Fitting a nanobody to a charged helical surface

How does a binder grip helices on which alanines and aromatic rings lie among acidic and basic side chains? Covering nonpolar surface is favorable, but any charged group that loses its water needs a new partner. This is the problem posed by our target, a dATP/dGTP diphosphohydrolase N-terminal domain-containing protein from Streptomyces. Binding has not been measured; all structures and outcomes here are computed predictions.

Target sequence: MTEAKTTKRPARKAAPVTTILTNVKSTHRTVADKQMPIGGGLNPVKAQRYFAEEADRWAFIKVSRDKAGMPGWDAELLEQLYYALASTDDPETAKFHLENVAAYAVAAIEQLDREAR

Starting nanobody: EVQLVESGGGLVQAGGSLRLSCAASGFSLRGQQSTWYRQAPGKEREWVAAIMRFGTIYYADSVKGRFTISRDNSKNTVYLQMNSLKPEDTAVYYCNVLSRNRDGGTQNYWGQGTQVTVSS

Numbering runs sequentially along each chain rather than by an antibody scheme. At the start, the binder's CDR2 loop gathers around target Asp56, hydrogen bonding to it through the backbone at positions 53 to 56 and through the Thr56 side chain. Binder Phe54 lies against target Ala52, Ala55, Asp56, Tyr83 and Ala86, while binder Trp47, Met52 and Tyr58 meet target Phe60. Each round is compared with the baseline, the best design so far.

Problem 1. Is Q32K/Q33M/Q107I likely to strengthen binding?

Solution. Yes, likely, and this becomes the baseline. In CDR1, Gln33 only grazes target Ala59 and Val63, whereas Met33 rests on Val63, a good match for its nonpolar chain. Binder Tyr37 also gains a hydrogen bond to target Lys67. Positions 32 and 107 make no lasting contact before or after, so Met33 is a plausible contributor, though it is not tested alone.

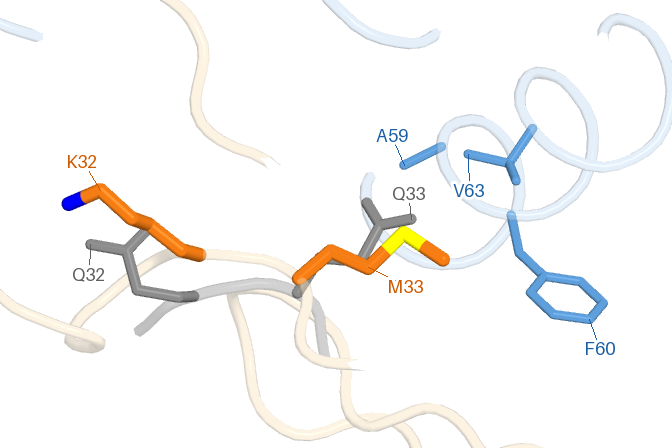
Q33M and Q32K with target Ala59, Phe60 and Val63; in close-ups, old side chains are gray, new ones orange and target residues blue. These views use one predicted model apiece and draw its polar contacts as dashes; a bond that most other predictions lack is treated as absent in the text.

Problem 2. Is the R100M/G104A/G105P variant predicted to bind more strongly?

Solution. No, it appears comparable, so the baseline stays. In CDR3, Arg100 forms a salt bridge with target Glu79 but sits near the like-charged target Lys62. Met100 trades both for packing on target Tyr83 and Phe96. Binder Ala104 and Pro105 stay clear of the target, and binder Tyr37 loses its hydrogen bond. Gains and losses may cancel.

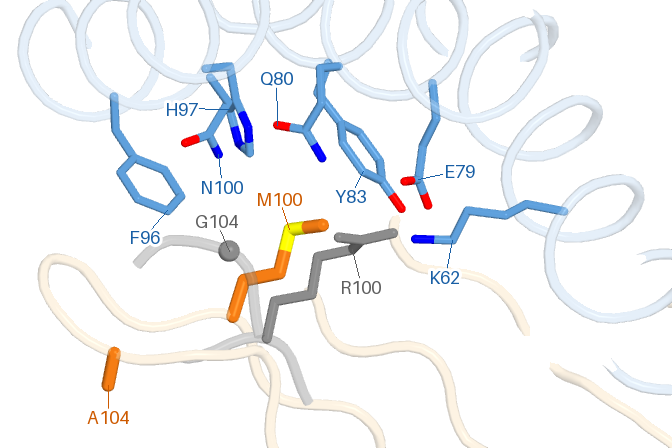
R100M and G104A, with target residues including Lys62, Glu79, Tyr83 and Phe96.

Problem 3. After R53E/T56V/G104S, does predicted binding go down?

Solution. Yes, sharply. Glu53 in the binder lacks the arginine's hydrogen bond to target His97 and brings negative charge near target Asp56. Binder Val56 keeps the backbone bond to that aspartate but has no hydroxyl to offer it. Either could be costly beside a carboxylate. Binder Ser104 makes no lasting contact.

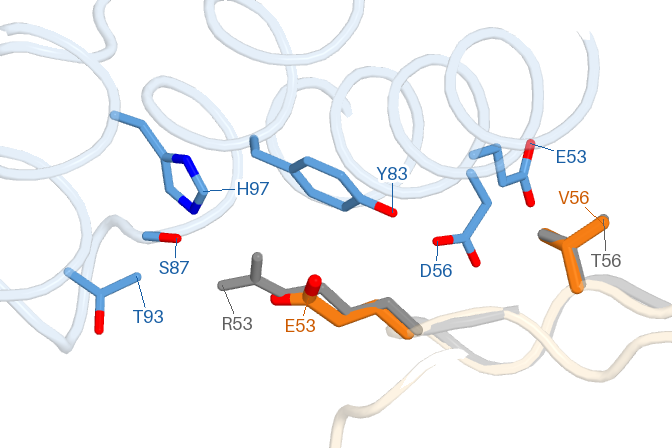
R53E and T56V, with target residues including Glu53, Asp56, Tyr83 and His97.

Problem 4. Does F54Y/R100K/R102D compromise recognition of the target?

Solution. No, predicted recognition is essentially unaffected, and the baseline stays. Binder Tyr54 reproduces the phenylalanine's contacts, suggesting room for a hydroxyl on the ring. Binder Lys100 loses the bridge to target Glu79, and Asp102 gives up a faint touch on target Phe96, with no evident net cost.

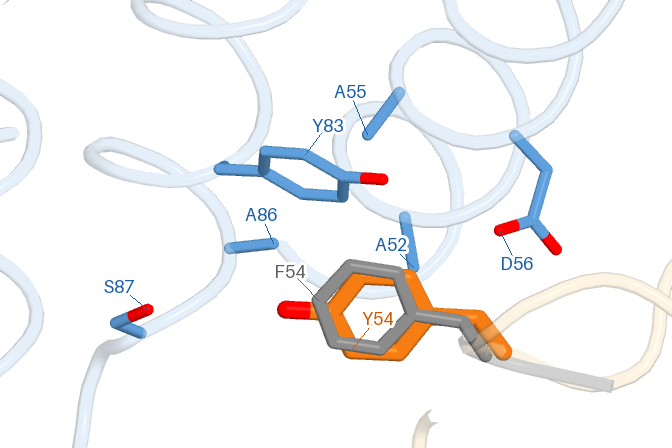
F54Y among target Ala52, Ala55, Asp56, Tyr83, Ala86 and Ser87.

Problem 5. Pick the word for predicted binding after G31I/R53K/R100M: stronger or weaker?

Solution. Stronger, and these mutations are carried forward. Binder Met100 lies on target Tyr83, Phe96 and His97, while binder Lys32 takes over the bridge to target Glu79. Binder Lys53 loses the bond to His97 but remains positive and against Tyr83, and Ile31 makes no lasting contact. R100M also appeared in the neutral round 2, so the benefit may lie in gaining packing while keeping Glu79 paired.

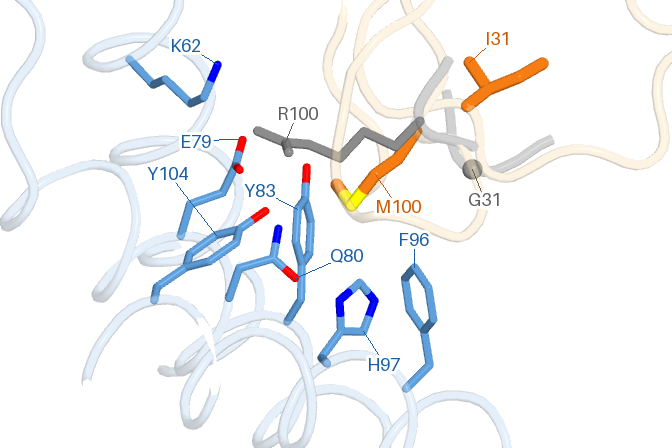
R100M and G31I, with target residues including Glu79, Tyr83, Phe96 and His97.

Problem 6. Is R30I/R102A/G104A likely to strengthen binding?

Solution. No, it is probably neutral, and nothing is kept. Binder Ile30 covers target Phe96 as Arg30 did, and position 102 still only brushes that ring. Binder Ala104 loses the glycine's backbone hydrogen bond to target Tyr104. Neither arginine's charge seems essential here.

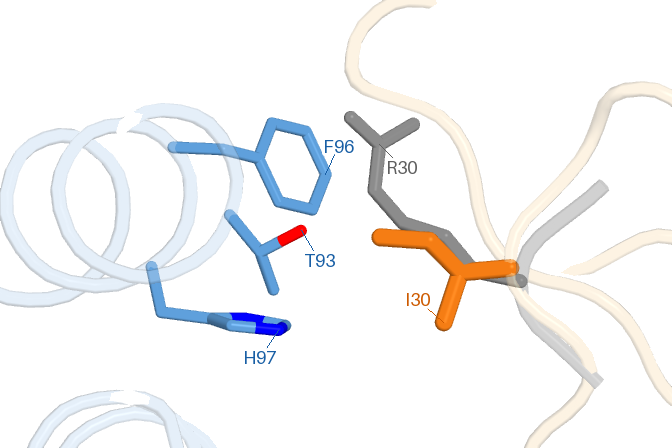
R30I beside target Thr93, Phe96 and His97.

Problem 7. Is the M33W/F54G/G104L variant predicted to bind more strongly?

Solution. No, it appears to bind far more weakly. Glycine at binder position 54 keeps its backbone bond but loses all the ring's packing. Binder Trp33 reaches target Val63 but, unlike methionine, not Phe60, and Leu104 loses the bond to target Tyr104. The nanobody shifts, drawing its Trp47 and Met52 off Phe60. The missing ring is a likely culprit.

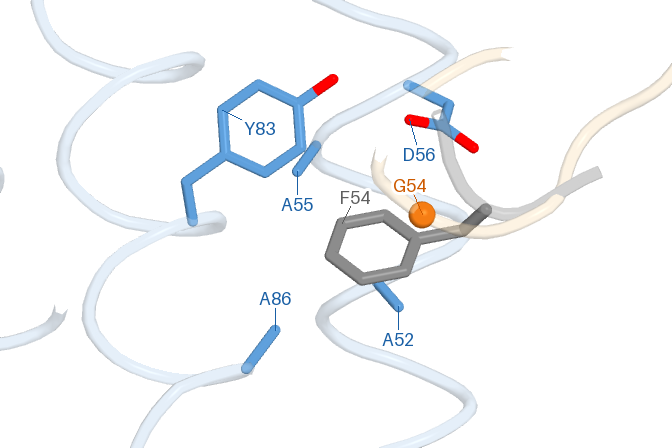
F54G with target Ala52, Ala55, Asp56, Tyr83 and Ala86.

Problem 8. Does predicted binding drop after L29D/G105P/T106D?

Solution. No, it rises, giving a new baseline. Binder Thr106 scarcely reaches target Lys62, but Asp106 forms a salt bridge with it. This may outweigh the aspartate's nearness to target Glu79 and the loss of packing by binder Arg30 and Met100 on target Phe96. Positions 29 and 105 make no lasting contact, though indirect effects on loop shape are possible.

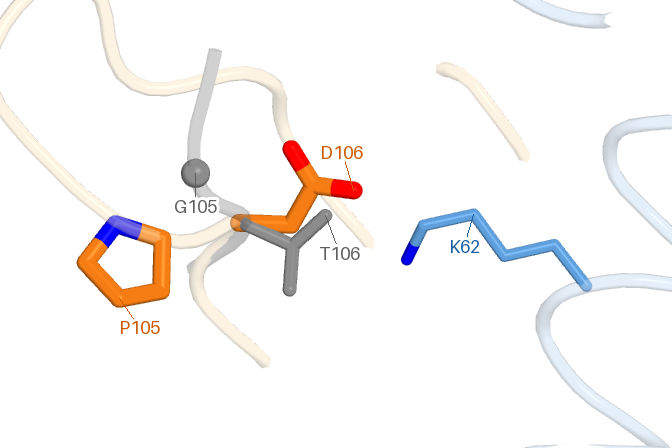
T106D and G105P with target Lys62.

Problem 9. Does Y58A/R102Y/D106S compromise recognition of the target?

Solution. Yes, predicted recognition suffers badly. Binder Ser106 cannot keep the salt bridge to target Lys62. Binder Ala58 still touches target Phe60, but a methyl group offers much less surface than a ring. Binder Tyr102 meets target Phe96 as arginine did, so suspicion falls on the other mutations.

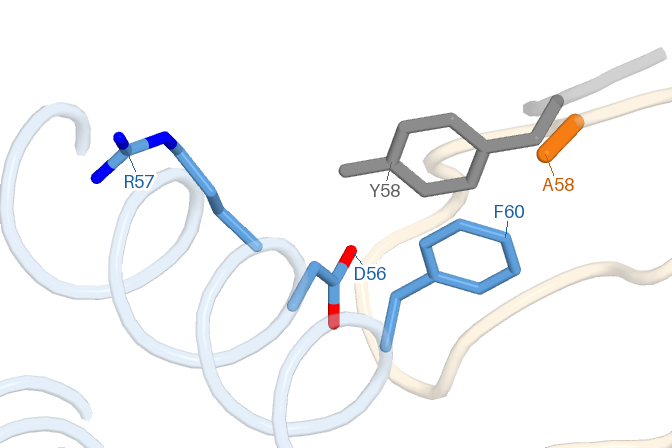
Y58A near target Asp56, Arg57 and Phe60.

Problem 10. Stronger or weaker: what is expected of binding with M33E/F54L/Y58L?

Solution. Much weaker. No reliable bound arrangement emerges, so we can reason only from the old contacts. Binder position 33 becomes charged where it lay against nonpolar target Phe60 and Val63, and the binder loses its rings at 54 and 58 together.

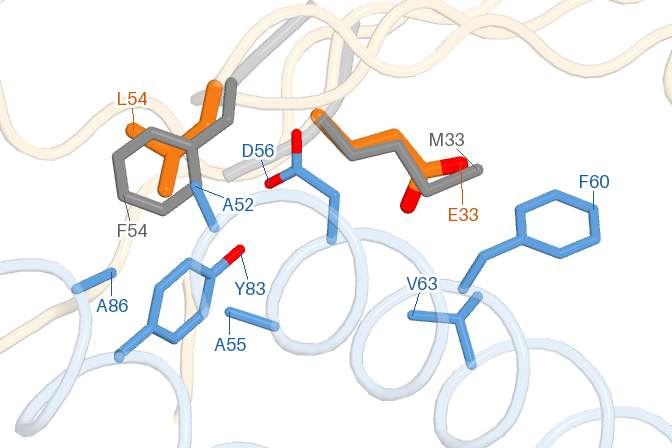
F54L and M33E, with target residues including Asp56, Phe60, Val63 and Tyr83.

Problem 11. Is F54D/Y58F/M100D likely to strengthen binding?

Solution. No, it probably weakens it greatly, and the nanobody cannot be placed with confidence. In the baseline arrangement, binder Asp54 would face alanines and the like-charged target Asp56, while binder Asp100 would replace methionine's packing on target Tyr83 and His97. The mild Y58F cannot be judged in such company.

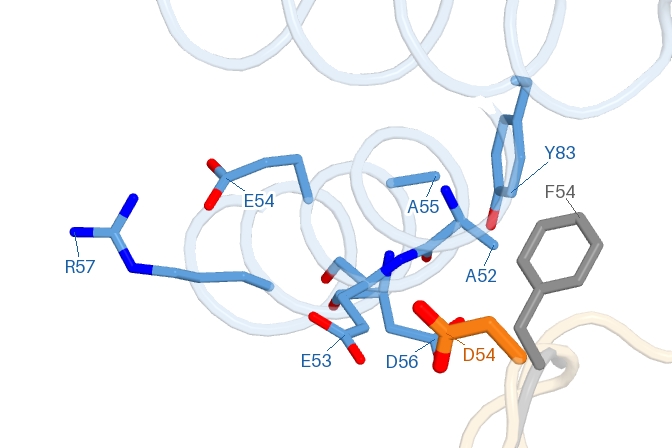
F54D laid onto the baseline's pose, with target residues including Ala52, Ala55, Asp56 and Tyr83.

Problem 12. Is the G55H/Y58V/M100F variant predicted to bind more strongly?

Solution. No, it appears far weaker. Binder Phe100 adds target Glu79 and Phe96 to the methionine's contacts, so a wider reach is no guarantee. Binder His55 keeps its backbone bond to target Asp56, but neighboring Lys53 loses its own, perhaps because the loop needs glycine's flexibility. Binder Val58 offers target Phe60 a smaller partner than tyrosine.

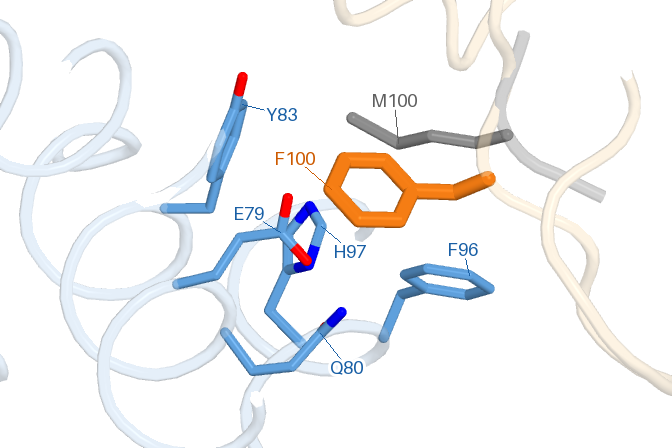
M100F with target Glu79, Gln80, Tyr83, Phe96 and His97.

Problem 13. With F54N/T56Y/R102W, is binding expected to fall?

Solution. Yes, steeply, and no dependable complex is predicted. Binder Asn54 puts a small polar group where a ring was packed, and Tyr56 replaces the compact threonine bonded to target Asp56. Both plausibly disturb CDR2. The effect of Trp102, where the binder previously met target Phe96, is unknown.

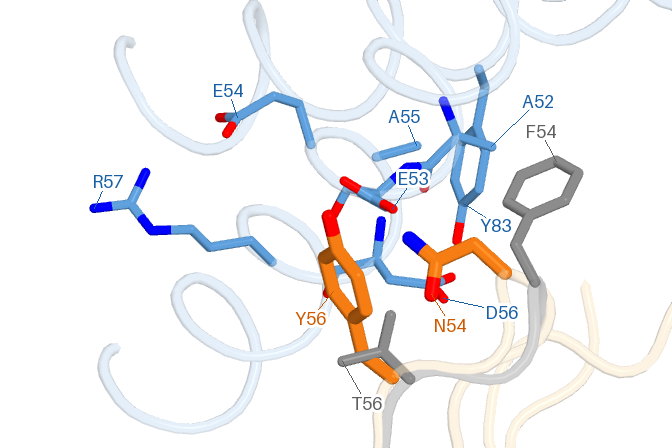
F54N and T56Y laid onto the baseline's pose, with target residues including Ala52, Glu53, Asp56 and Tyr83.

Problem 14. Does K32R/F54L/R102P compromise recognition of the target?

Solution. Yes, severely in the prediction. Binder Leu54 is nonpolar, yet misses target Ala55 and Ala86, and binder Lys53 loses its backbone bond to target Asp56. Binder Arg32 keeps the bridge to target Glu79 but leaves Tyr83 and presses on the like-charged Lys62. Binder Pro102 lets go of target Phe96. The cost may be shared.

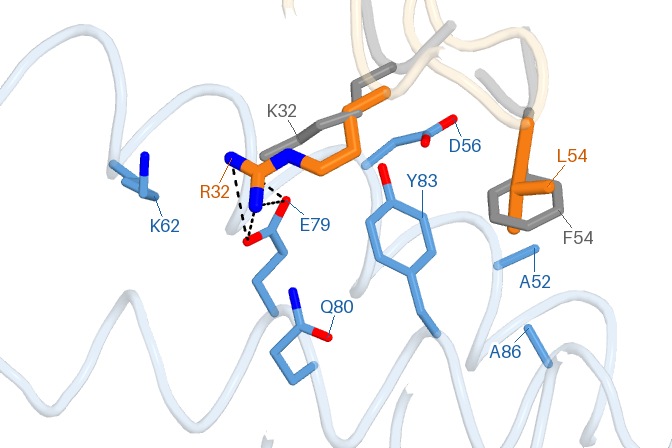
F54L and K32R, with target residues including Asp56, Lys62, Glu79 and Tyr83.

Problem 15. Which word fits predicted binding for F54M/Y58N/R102T: stronger or weaker?

Solution. Weaker, by a wide margin. Like leucine, binder Met54 misses target Ala55 and Ala86, and the backbone bond from binder Lys53 goes again. Binder Asn58 and Thr102 still touch target Phe60 and Phe96, respectively. Position 54 seems to need a ring's shape as well as nonpolar character.

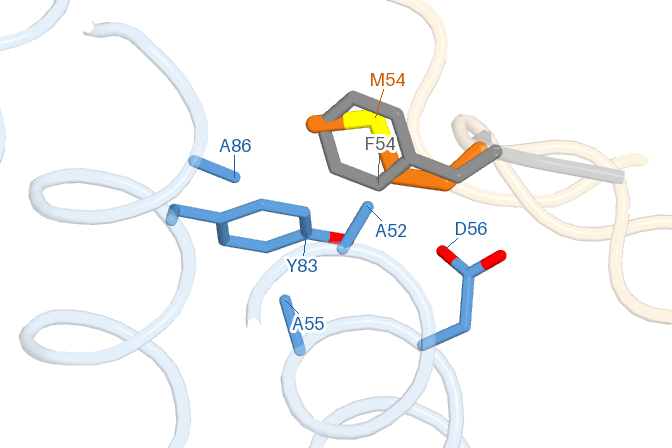
F54M with target Ala52, Ala55, Asp56, Tyr83 and Ala86.

Problem 16. Is F54Y/G55W/Y58G likely to strengthen binding?

Solution. No, it probably weakens it. Binder Tyr54 preserves the ring's contacts, as in round 4, which points toward the other mutations. Binder Gly58 loses target Phe60 altogether. Binder Trp55 keeps its backbone bond to target Asp56 while Lys53 loses its own, as happened with histidine at 55.

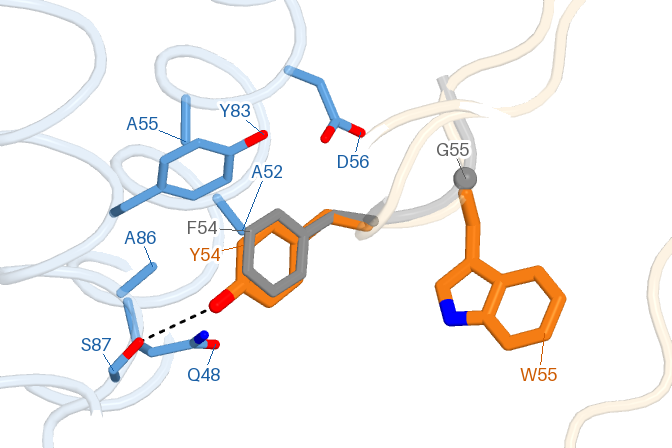
F54Y and G55W, with target residues including Ala52, Ala55, Asp56, Tyr83 and Ala86.

Problem 17. Is the F54M/Y58S/L98F variant predicted to bind more strongly?

Solution. No, it appears much weaker. Binder Met54 again falls short of target Ala55 and Ala86, Ser58 only skims target Phe60, and binder Lys53 loses its backbone bond. Binder Phe98 meets target Val63 more fully than leucine did, but this apparently cannot offset the losses in CDR2.

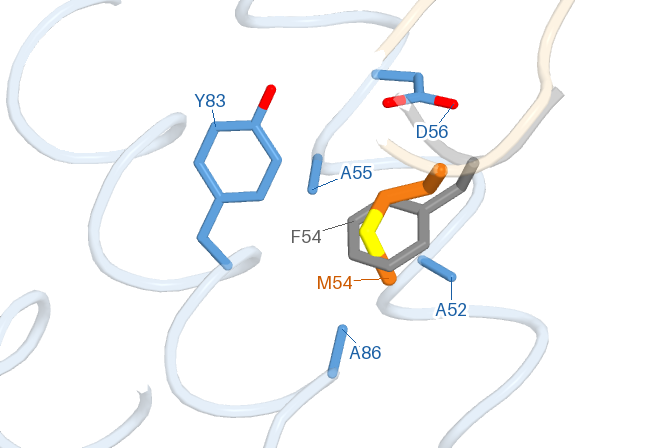
F54M among target Ala52, Ala55, Asp56, Tyr83 and Ala86.

The best design overall is the baseline from round 8, carrying L29D/G31I/Q32K/Q33M/R53K/R100M/G105P/T106D/Q107I. It is predicted to bind far better than the starting nanobody, with a confidently modelled interface.

Final nanobody: EVQLVESGGGLVQAGGSLRLSCAASGFSDRIKMSTWYRQAPGKEREWVAAIMKFGTIYYADSVKGRFTISRDNSKNTVYLQMNSLKPEDTAVYYCNVLSMNRDGPDINYWGQGTQVTVSS

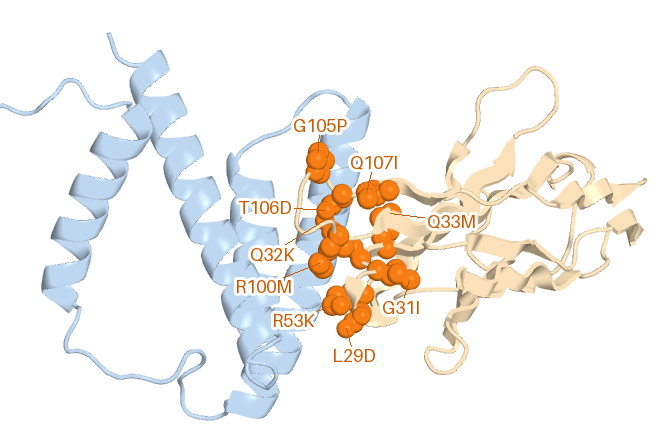
The final complex, with the target pale blue, the binder pale orange and side chains that differ from the start as orange spheres.

What does this target want? Since mutations always come in groups, the roles of single residues are inferences. The predictions favor a CDR2 that holds target Asp56 with its backbone, with a positive side chain at binder position 53, Phe or Tyr at 54, glycine at 55 and threonine at 56. They also favor nonpolar cover for target Phe60 from binder Trp47, Met52 and Tyr58, with Met33 extending it to target Val63 and Met100 resting on target Tyr83 and His97.

Around this core, the favored design supplies polar partners: binder Lys32 for target Glu79, binder Asp106 for target Lys62, and binder Tyr37 for target Lys67. Binder positions 30, 102 and 104 appear more forgiving. The predictions argue against removing the rings at 54 or 58, adding bulk at 55, losing the threonine at 56, or placing acidic side chains at 33, 53, 54 or 100.